The target is an HPr family phosphocarrier protein from a Lachnospiraceae bacterium, and the sequence used may be just one domain of it. The binder is a nanobody, numbered sequentially along its chain rather than by an antibody scheme. Nothing was measured in the lab: every structure and outcome here is a computed prediction.

Target sequence: MTDIPVLLNDKDQIEKFVQINSSLECQVDVSDGRISINGKSIIGLLSLSLFDPLHVSLIGENINVSKVVSAYKKYNLIA

Starting nanobody: QVQLVESGGGLVQPGGSLRLSCAASGFTFSIIIMGWYRQAPGKQRELVARFSSNGRTQYADSVKGRFTISGDNAKNTVYLQMNSLKPEDTAVYYCNALVFILSSDSGIEDYWGQGTQVTVSS

A model of the two together, with the target as the first chain:
């Protein structure tokens, strides 16, 4: 089970986060501790508490988690 | 289209208070984040305070305990109550709104007000 901490503070970070997630074959769940939403949906993401760290879960088999973490780091998304 | 109109700036003595207002007008589908930035002469624009439509707030360390941001979603208006003002708070204060617009490629757009001057001087 993955739990990647992500922090989204501006428009560019929100857009890059959704773009990366949408490129993944696996299911991407994002939680603010209160609710969980589809991390590929920008509308869903906007219902989360954006000023606190979010928790990303990658759901599926044979997921290269370190590649996803590297993509998030490239755009300064890791909390 | 969305327009942001700031009000409430002015000249005030140290220790005084001001309340800034920012009203968004026009058609707005959803406001995501709304708040205040400031820019003093010779400095870069910095975050002062902002809130999300979900009720979360964020403050610059330099204003915590002195400034309070609040919003009225029914009026598309944000307020900044500024207490215990200091000369270093002197700046142009800009309202900012991050909104969701269904017809945009990303769905997300930034809007900025024209700014209102706050001067704290004896």
């Amino acid at each position: 089970m993955t739990d990647i901490p992500v922090l989204l503070n501006d428009k560019d970070q929100i857009e890059k986060f959704v773009q990366i997630n949408s490129s993944l074959e696996c299911q991407v769940d994002v939680s603010d501790g209160r609710i969980s939403i589809n991390g590929k949906s920008i509308i869903g993401l906007l219902s989360l508490s954006l000023f606190d760290p979010l928790h990303v879960s990658l759901i599926g088999e044979n997921i290269n988690v370190s590649k996803v973490v590297s993509a998030y780091k490239k755009y300064n998304l890791i909390a | 289209q969305v327009q942001l109109v700031e009000s409430g700036g002015g000249l005030v003595q140290p220790g005084g208070s001001l309340r800034l207002s920012c009203a968004a007008s026009g058609f707005t589908f959803s406001i995501i984040i709304m708040g205040w930035y400031r820019q003093a002469p010779g400095k870069q624009r910095e975050l002062v305070a902002r809130f999300s439509s979900n009720g979360r707030t964020q403050y610059a360390d330099s204003v915590k305990g002195r400034f309070t941001i609040s919003g009225d979603n029914a009026k598309n208006t944000v307020y900044l109550q500024m207490n215990s003002l200091k000369p270093e708070d002197t700046a142009v204060y800009y309202c900012n709104a991050l909104v969701f617009i269904l017809s945009s490629d990303s769905g997300i757009e930034d809007y900025w007000g024209q700014g209102t001057q706050v001067t704290v001087s004896s």

The site had a helical part, where the target's hydrophobic I14, I42, I43 and L46 lay alongside the charged K11 and E15, and a loop part made of N9 and the stretch from L48 to D52. In the starting design, CDR3 covered the helices, and I32 of CDR1 rested on the target's L46. CDR2 faced the loops, with the binder's I33, R50, S52, R56 and Q58 gathered around the target's F51. This design was the first reference, and a mutant replaced the reference only if it was predicted to improve on it.

## Mutant 1: N54Y

The binder's N54, in CDR2, made a hydrogen bond to the backbone of the target's L48. With tyrosine in its place, the mutant was expected to bind about as well as the reference, and the change was not kept.

Y54 lay against the target's S47 and L48 and hydrogen bonded to the backbone of L46 and S47. Elsewhere, the binder's S106 stopped packing against the target's E15. The new contacts may simply have made up for those lost.

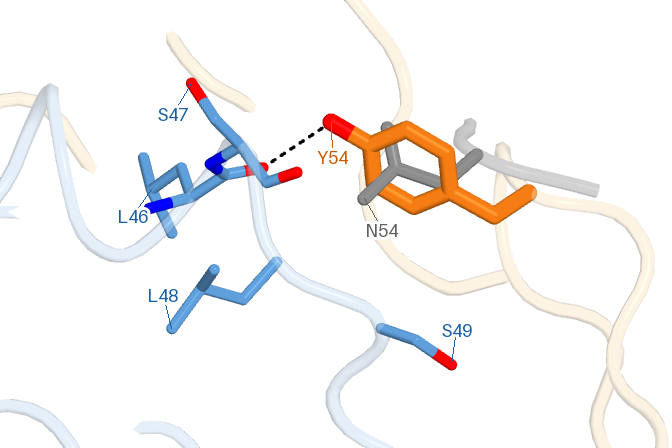
N54Y beside the target's L46 to S49, with the old side chain in gray, the new one in orange and target residues in blue. The close-ups each come from a single predicted structure, whose polar contacts are dashed; the description keeps to bonds found in a majority of the models.

## Mutant 2: N54W

The same asparagine, with its bond to the target's L48 backbone, was next changed to tryptophan. Predicted binding was essentially unchanged, so N54 stayed.

The indole lay against the target's R34, S47 and L48, with no hydrogen bond to replace the original. Position 54 seemed to have room for large rings, but covering more surface there brought no evident benefit.

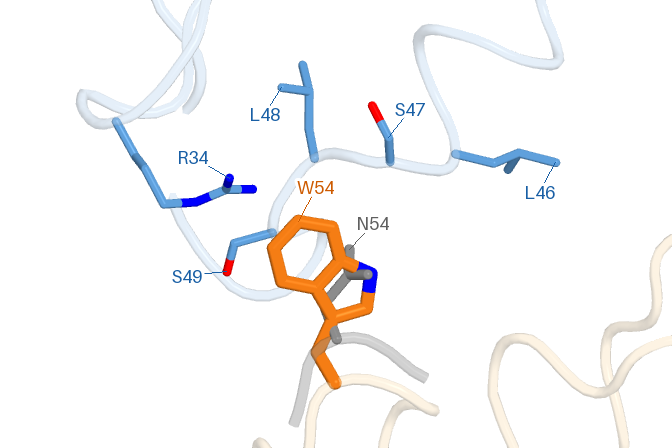
N54W with the target's R34 and L46 to S49.

## Mutant 3: T57V

T57 in CDR2, which only grazed the target's F51, became valine. The mutant was expected to be neither a stronger nor a weaker binder, and it was set aside.

V57 was just as marginal a contact. Valine has nearly the shape of threonine, with a methyl in place of the hydroxyl, and that hydroxyl apparently mattered little to the interface.

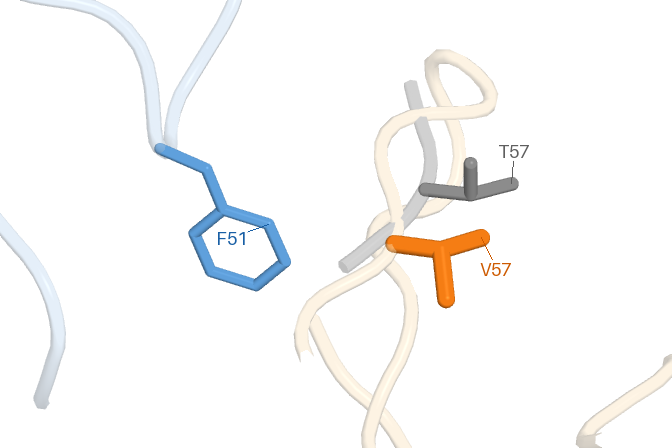
T57V near the target's F51.

## Mutant 4: R56Q and D110Y

R56 in CDR2 packed against the target's F51 and formed a salt bridge with D52, while D110 in CDR3 only brushed the target's K11. They became glutamine and tyrosine, respectively. The double mutant was expected to be a stronger binder and became the reference.

Q56 packed against the target's S49 and F51 and hydrogen bonded to D52 and to the backbone of L50 and F51. Y110 rested on the target's D10 and K11, and the binder's E109 lost its salt bridge to K11. An amide can both donate and accept hydrogen bonds, which plausibly suits a loop with exposed backbone, but this mutant alone could not show which change was responsible.

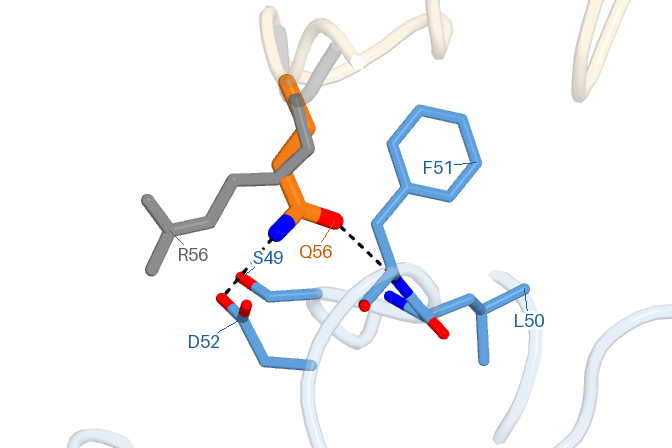
R56Q with the target's S49, L50, F51 and D52.

## Mutant 5: I108R

I108 in CDR3 sat against the target's K11, I14, E15, I42 and L46, in the middle of the helical face. Changing it to arginine gave what was expected to be a much weaker binder, and I108 was retained.

No reliable binding arrangement was predicted, so there were no new contacts to read. Although the target's E15 could in principle pair with arginine, the change probably forced a long, charged side chain into a hydrophobic patch, next to the like charge of K11.

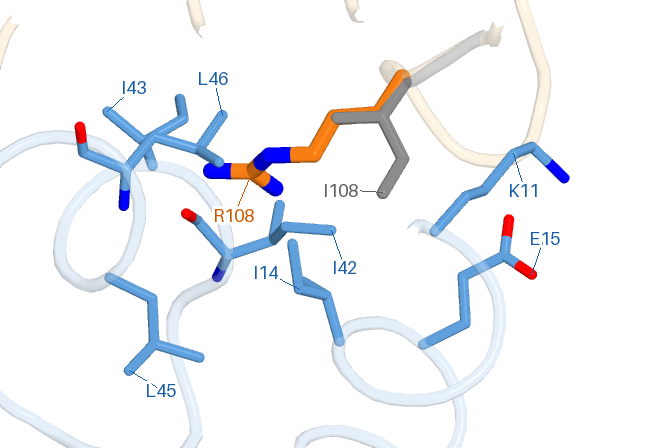
I108R laid onto the reference pose, among the target's K11, I14, E15, I42, I43, L45 and L46.

## Mutant 6: R50M

The binder's R50, in CDR2, hydrogen bonded to the backbone of the target's N9 and packed against its F51. It was changed to methionine. A far weaker binder was predicted, and the reference stood.

The mutant could not be placed on the target with confidence. Methionine keeps much of arginine's length but lacks the guanidinium group, so the likely losses were the backbone hydrogen bond and perhaps a favorable interaction between the positive charge and the aromatic ring.

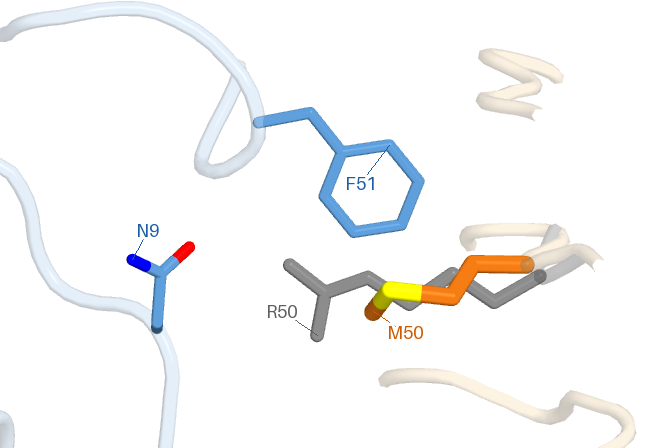
R50M overlaid on the reference pose, with the target's N9 and F51.

## Mutant 7: F51L

The binder had its own F51, in CDR2, which made only glancing contact with the target's F51. Leucine was put in its place. This mutant was expected to be a stronger binder, and it took over as the reference.

L51 hardly touched the target either, although the distant Y110 gained a hydrogen bond to the target's D10. The local contacts did not explain the gain. Position 51 usually points into a nanobody's core, so leucine may have altered how CDR2 was seated.

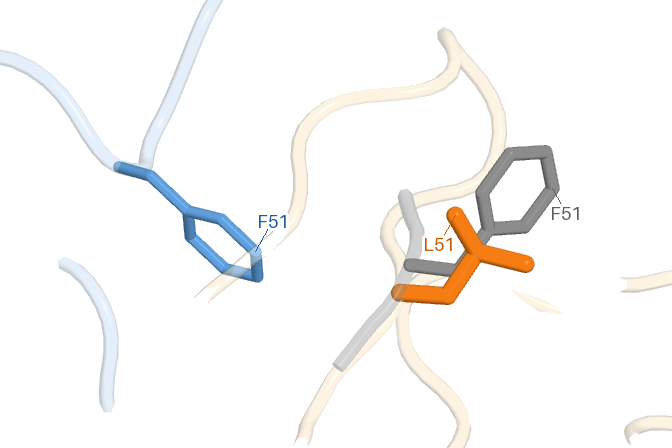
The binder's F51L change near the target's F51.

## Mutant 8: Q56M

The binder's Q56 packed against the target's S49 and F51 and hydrogen bonded to D52 and the L50 and F51 backbone. With methionine there, the design was expected to be a much weaker binder and was dropped.

The prediction gave no dependable pose. Methionine is close to glutamine in size but cannot reproduce its hydrogen bonding, which suggested that filling the space was not enough and that this loop needed a polar partner.

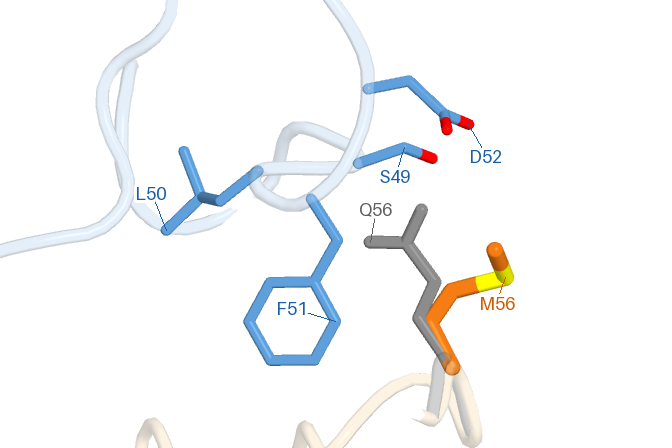
Q56M placed on the reference pose, beside the target's S49 to D52.

## Mutant 9: R50V

The binder's R50, still bonded to the target's N9 backbone and lying against its F51, was this time changed to valine. Predicted binding fell sharply, and arginine remained.

Again the complex had no trustworthy arrangement. Valine gives up both the reach and the polar tip of arginine. Since the longer methionine had fared poorly too, the missing guanidinium group was the simplest explanation for both.

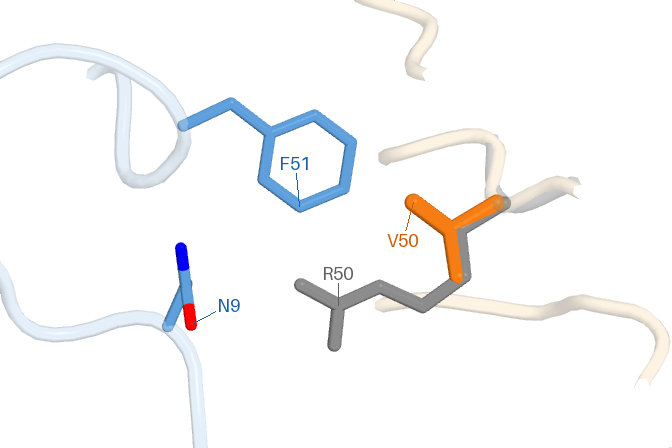
R50V superimposed on the reference pose, with the target's N9 and F51.

## Mutant 10: L98E and S106H

In CDR3, L98 packed against the target's K11, while S106 at this stage only skimmed E15 and I42. They became glutamate and histidine, respectively. Together the changes made for a far weaker predicted binder, and neither was carried forward.

No convincing pose emerged. Glutamate might have been a poor substitute for leucine against the hydrocarbon stem of K11, despite the complementary charge, or histidine might have crowded the helical face. The effects could not be separated.

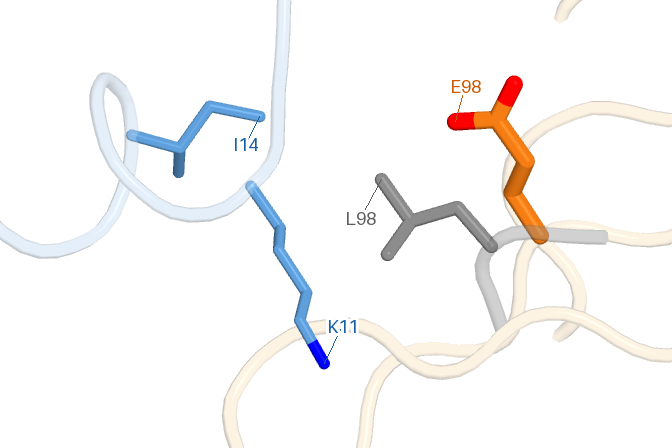
L98E with the target's K11 and I14.

## Mutant 11: L102R

L102 in CDR3, which had no persistent contact with the target, was changed to arginine. The result was expected to be a stronger binder and became the new reference.

R102 made no lasting contact either, so the interface offered no explanation. Replacing a possibly exposed leucine with a charged residue may have favored a suitable CDR3 conformation, but that was only a guess.

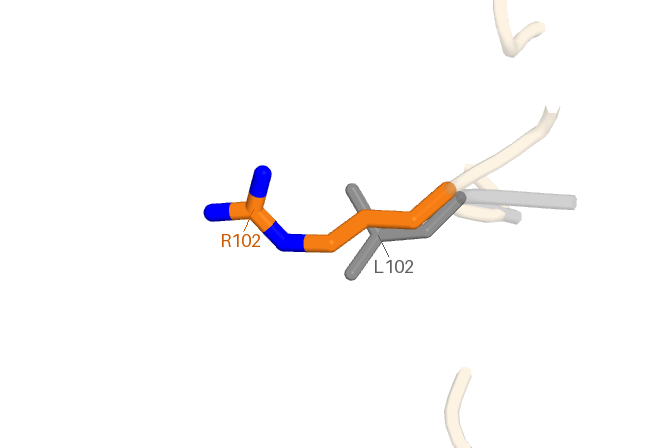
L102R, with no target residue close enough to be drawn.

## Mutant 12: S52L

S52 in CDR2 was one of the residues packed around the target's F51. Changing it to leucine produced a mutant expected to be a much weaker binder, so serine was kept.

Its position on the target was left unresolved. Leucine can be a good partner for an aromatic ring, but the target's F51 was already closely surrounded, and there was probably no room for the larger side chain.

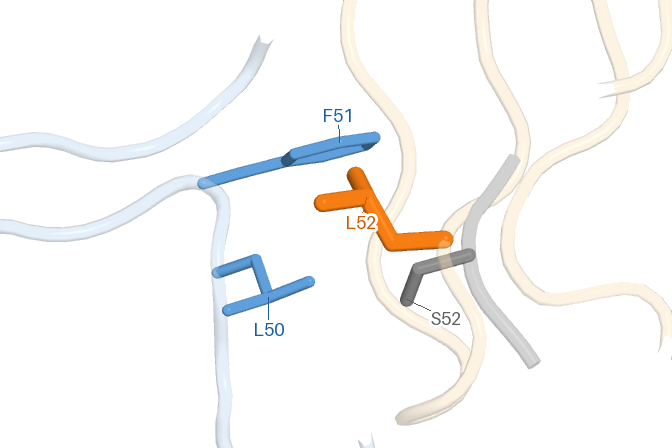
S52L laid onto the reference pose, next to the target's L50 and F51.

## Mutant 13: Q56S

The binder's Q56, with its packing and hydrogen bonds along the target's S49 to D52, was shortened to serine. This was expected to give a far weaker binder, and glutamine stayed.

S56 still packed against the target's F51 and made a hydrogen bond to S49, but the bonds to D52 and the loop backbone were gone. Other contacts shifted: the binder's S53 bonded to the L46 backbone, N54 met S49 and F100 met I42, while S106 lost its hold on the target's E15 and I108 came off L46. Taken with the methionine result, this suggested that position 56 needed both a polar end and the length to deliver it.

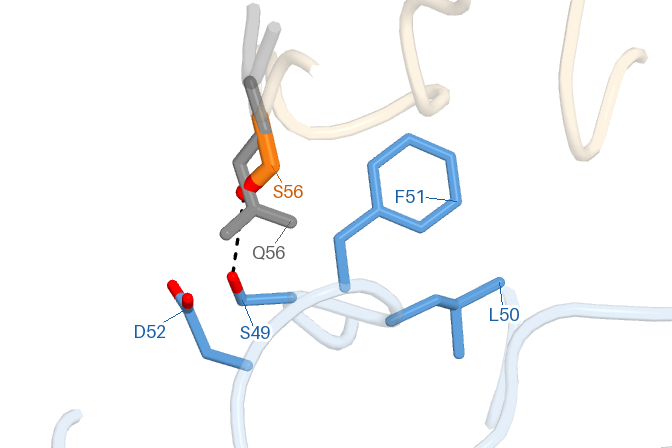
Q56S with the target's S49, L50, F51 and D52.

## Mutant 14: F100W and E109I

F100 in CDR3 lay on the target's I43 and L46, and E109 was by now only fleetingly in contact with K11. They were changed to tryptophan and isoleucine, respectively. The pair was predicted to make a much weaker binder, and the reference was unchanged.

There was no credible pose to inspect. The indole may have been too large for the surface that held phenylalanine, or losing the negative charge near the target's K11 may have mattered. Neither change was tested alone.

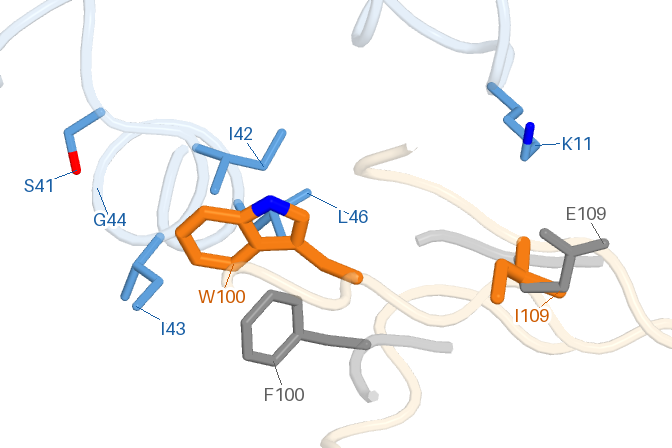
F100W and E109I overlaid on the reference pose, with the target's K11, S41 to G44 and L46.

## Mutant 15: Y110D

The binder's Y110 hydrogen bonded to the target's D10 and to the backbone of K11, and also packed against K11. It was changed back to the original aspartate. The mutant was expected to be a stronger binder and was adopted as the reference.

D110 kept only the packing against K11, while the binder's I108 gained contact with the target's I42. A small acidic residue may suit the lysine's surroundings better, or let CDR3 settle closer to the hydrophobic patch. Tyrosine was evidently not needed, which pointed to R56Q as the useful change in mutant 4, although the background had changed since then.

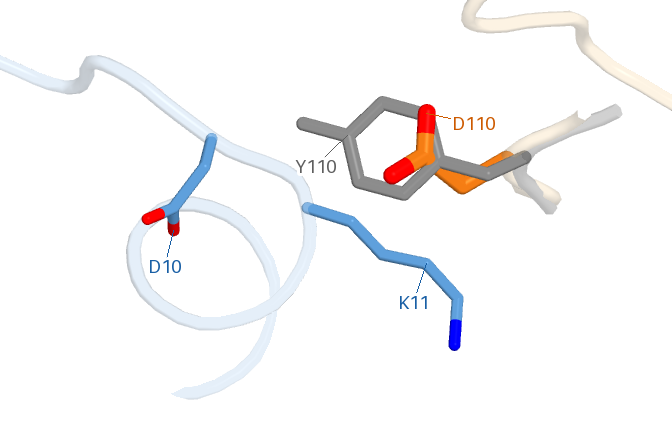
Y110D beside the target's D10 and K11.

## Mutant 16: I108Y

The binder's I108, lying against the target's K11, I14, E15, I42 and L46, was changed to tyrosine. A far weaker binder was the predicted result, and isoleucine was retained.

No well-defined complex was obtained. Tyrosine, like arginine, is larger than isoleucine and has a polar tip, so both results fitted a snug spot suited to a compact hydrophobic side chain.

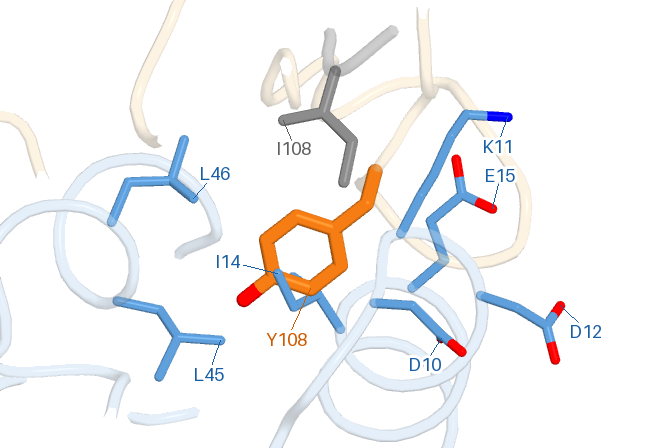
I108Y placed on the reference pose, among the target's D10, K11, D12, I14, E15, L45 and L46.

## What the target favors

The best design was mutant 15, which differed from the start by F51L, R56Q and L102R. It was expected to be a much stronger binder than the starting nanobody, although its predicted interface was only moderately confident.

Best design: QVQLVESGGGLVQPGGSLRLSCAASGFTFSIIIMGWYRQAPGKQRELVARLSSNGQTQYADSVKGRFTISGDNAKNTVYLQMNSLKPEDTAVYYCNALVFIRSSDSGIEDYWGQGTQVTVSS

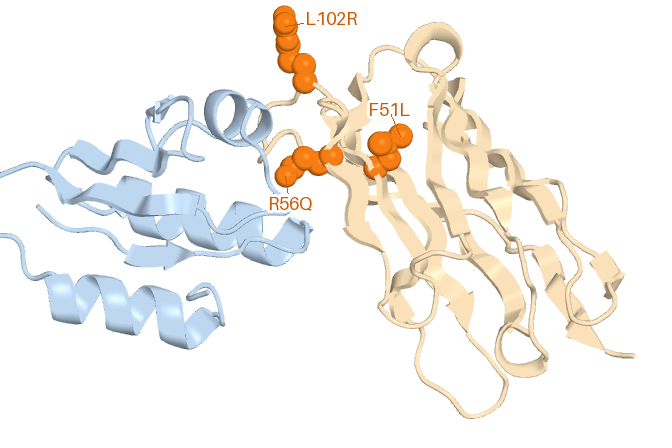
The whole complex, with the target in pale blue, the binder in pale orange and the side chains that differ from the start as orange spheres.

On the loop side, the predictions favored enclosing the target's F51 with the binder's I33, R50, S52, Q56 and Q58 while hydrogen bonding to the nearby backbone. That meant arginine at 50 to reach the target's N9, a small residue at 52, and glutamine at 56 to engage L50, F51 and D52. On the helical side, they favored isoleucine at 108 against the target's I14, I42 and L46, and aspartate over tyrosine at 110 beside K11. The binder's I32 and F100 covered the hydrophobic surface around L46, L98 rested on K11, and S106 bonded to E15, though none of these was varied alone.

The changes at 54 and 57 made little predicted difference, while leucine at 51 and arginine at 102 helped without any clear contact of their own. The predictions argued against hydrophobic replacements at 50 or 56, a short side chain at 56, added bulk at 52, and large polar-tipped residues at 108.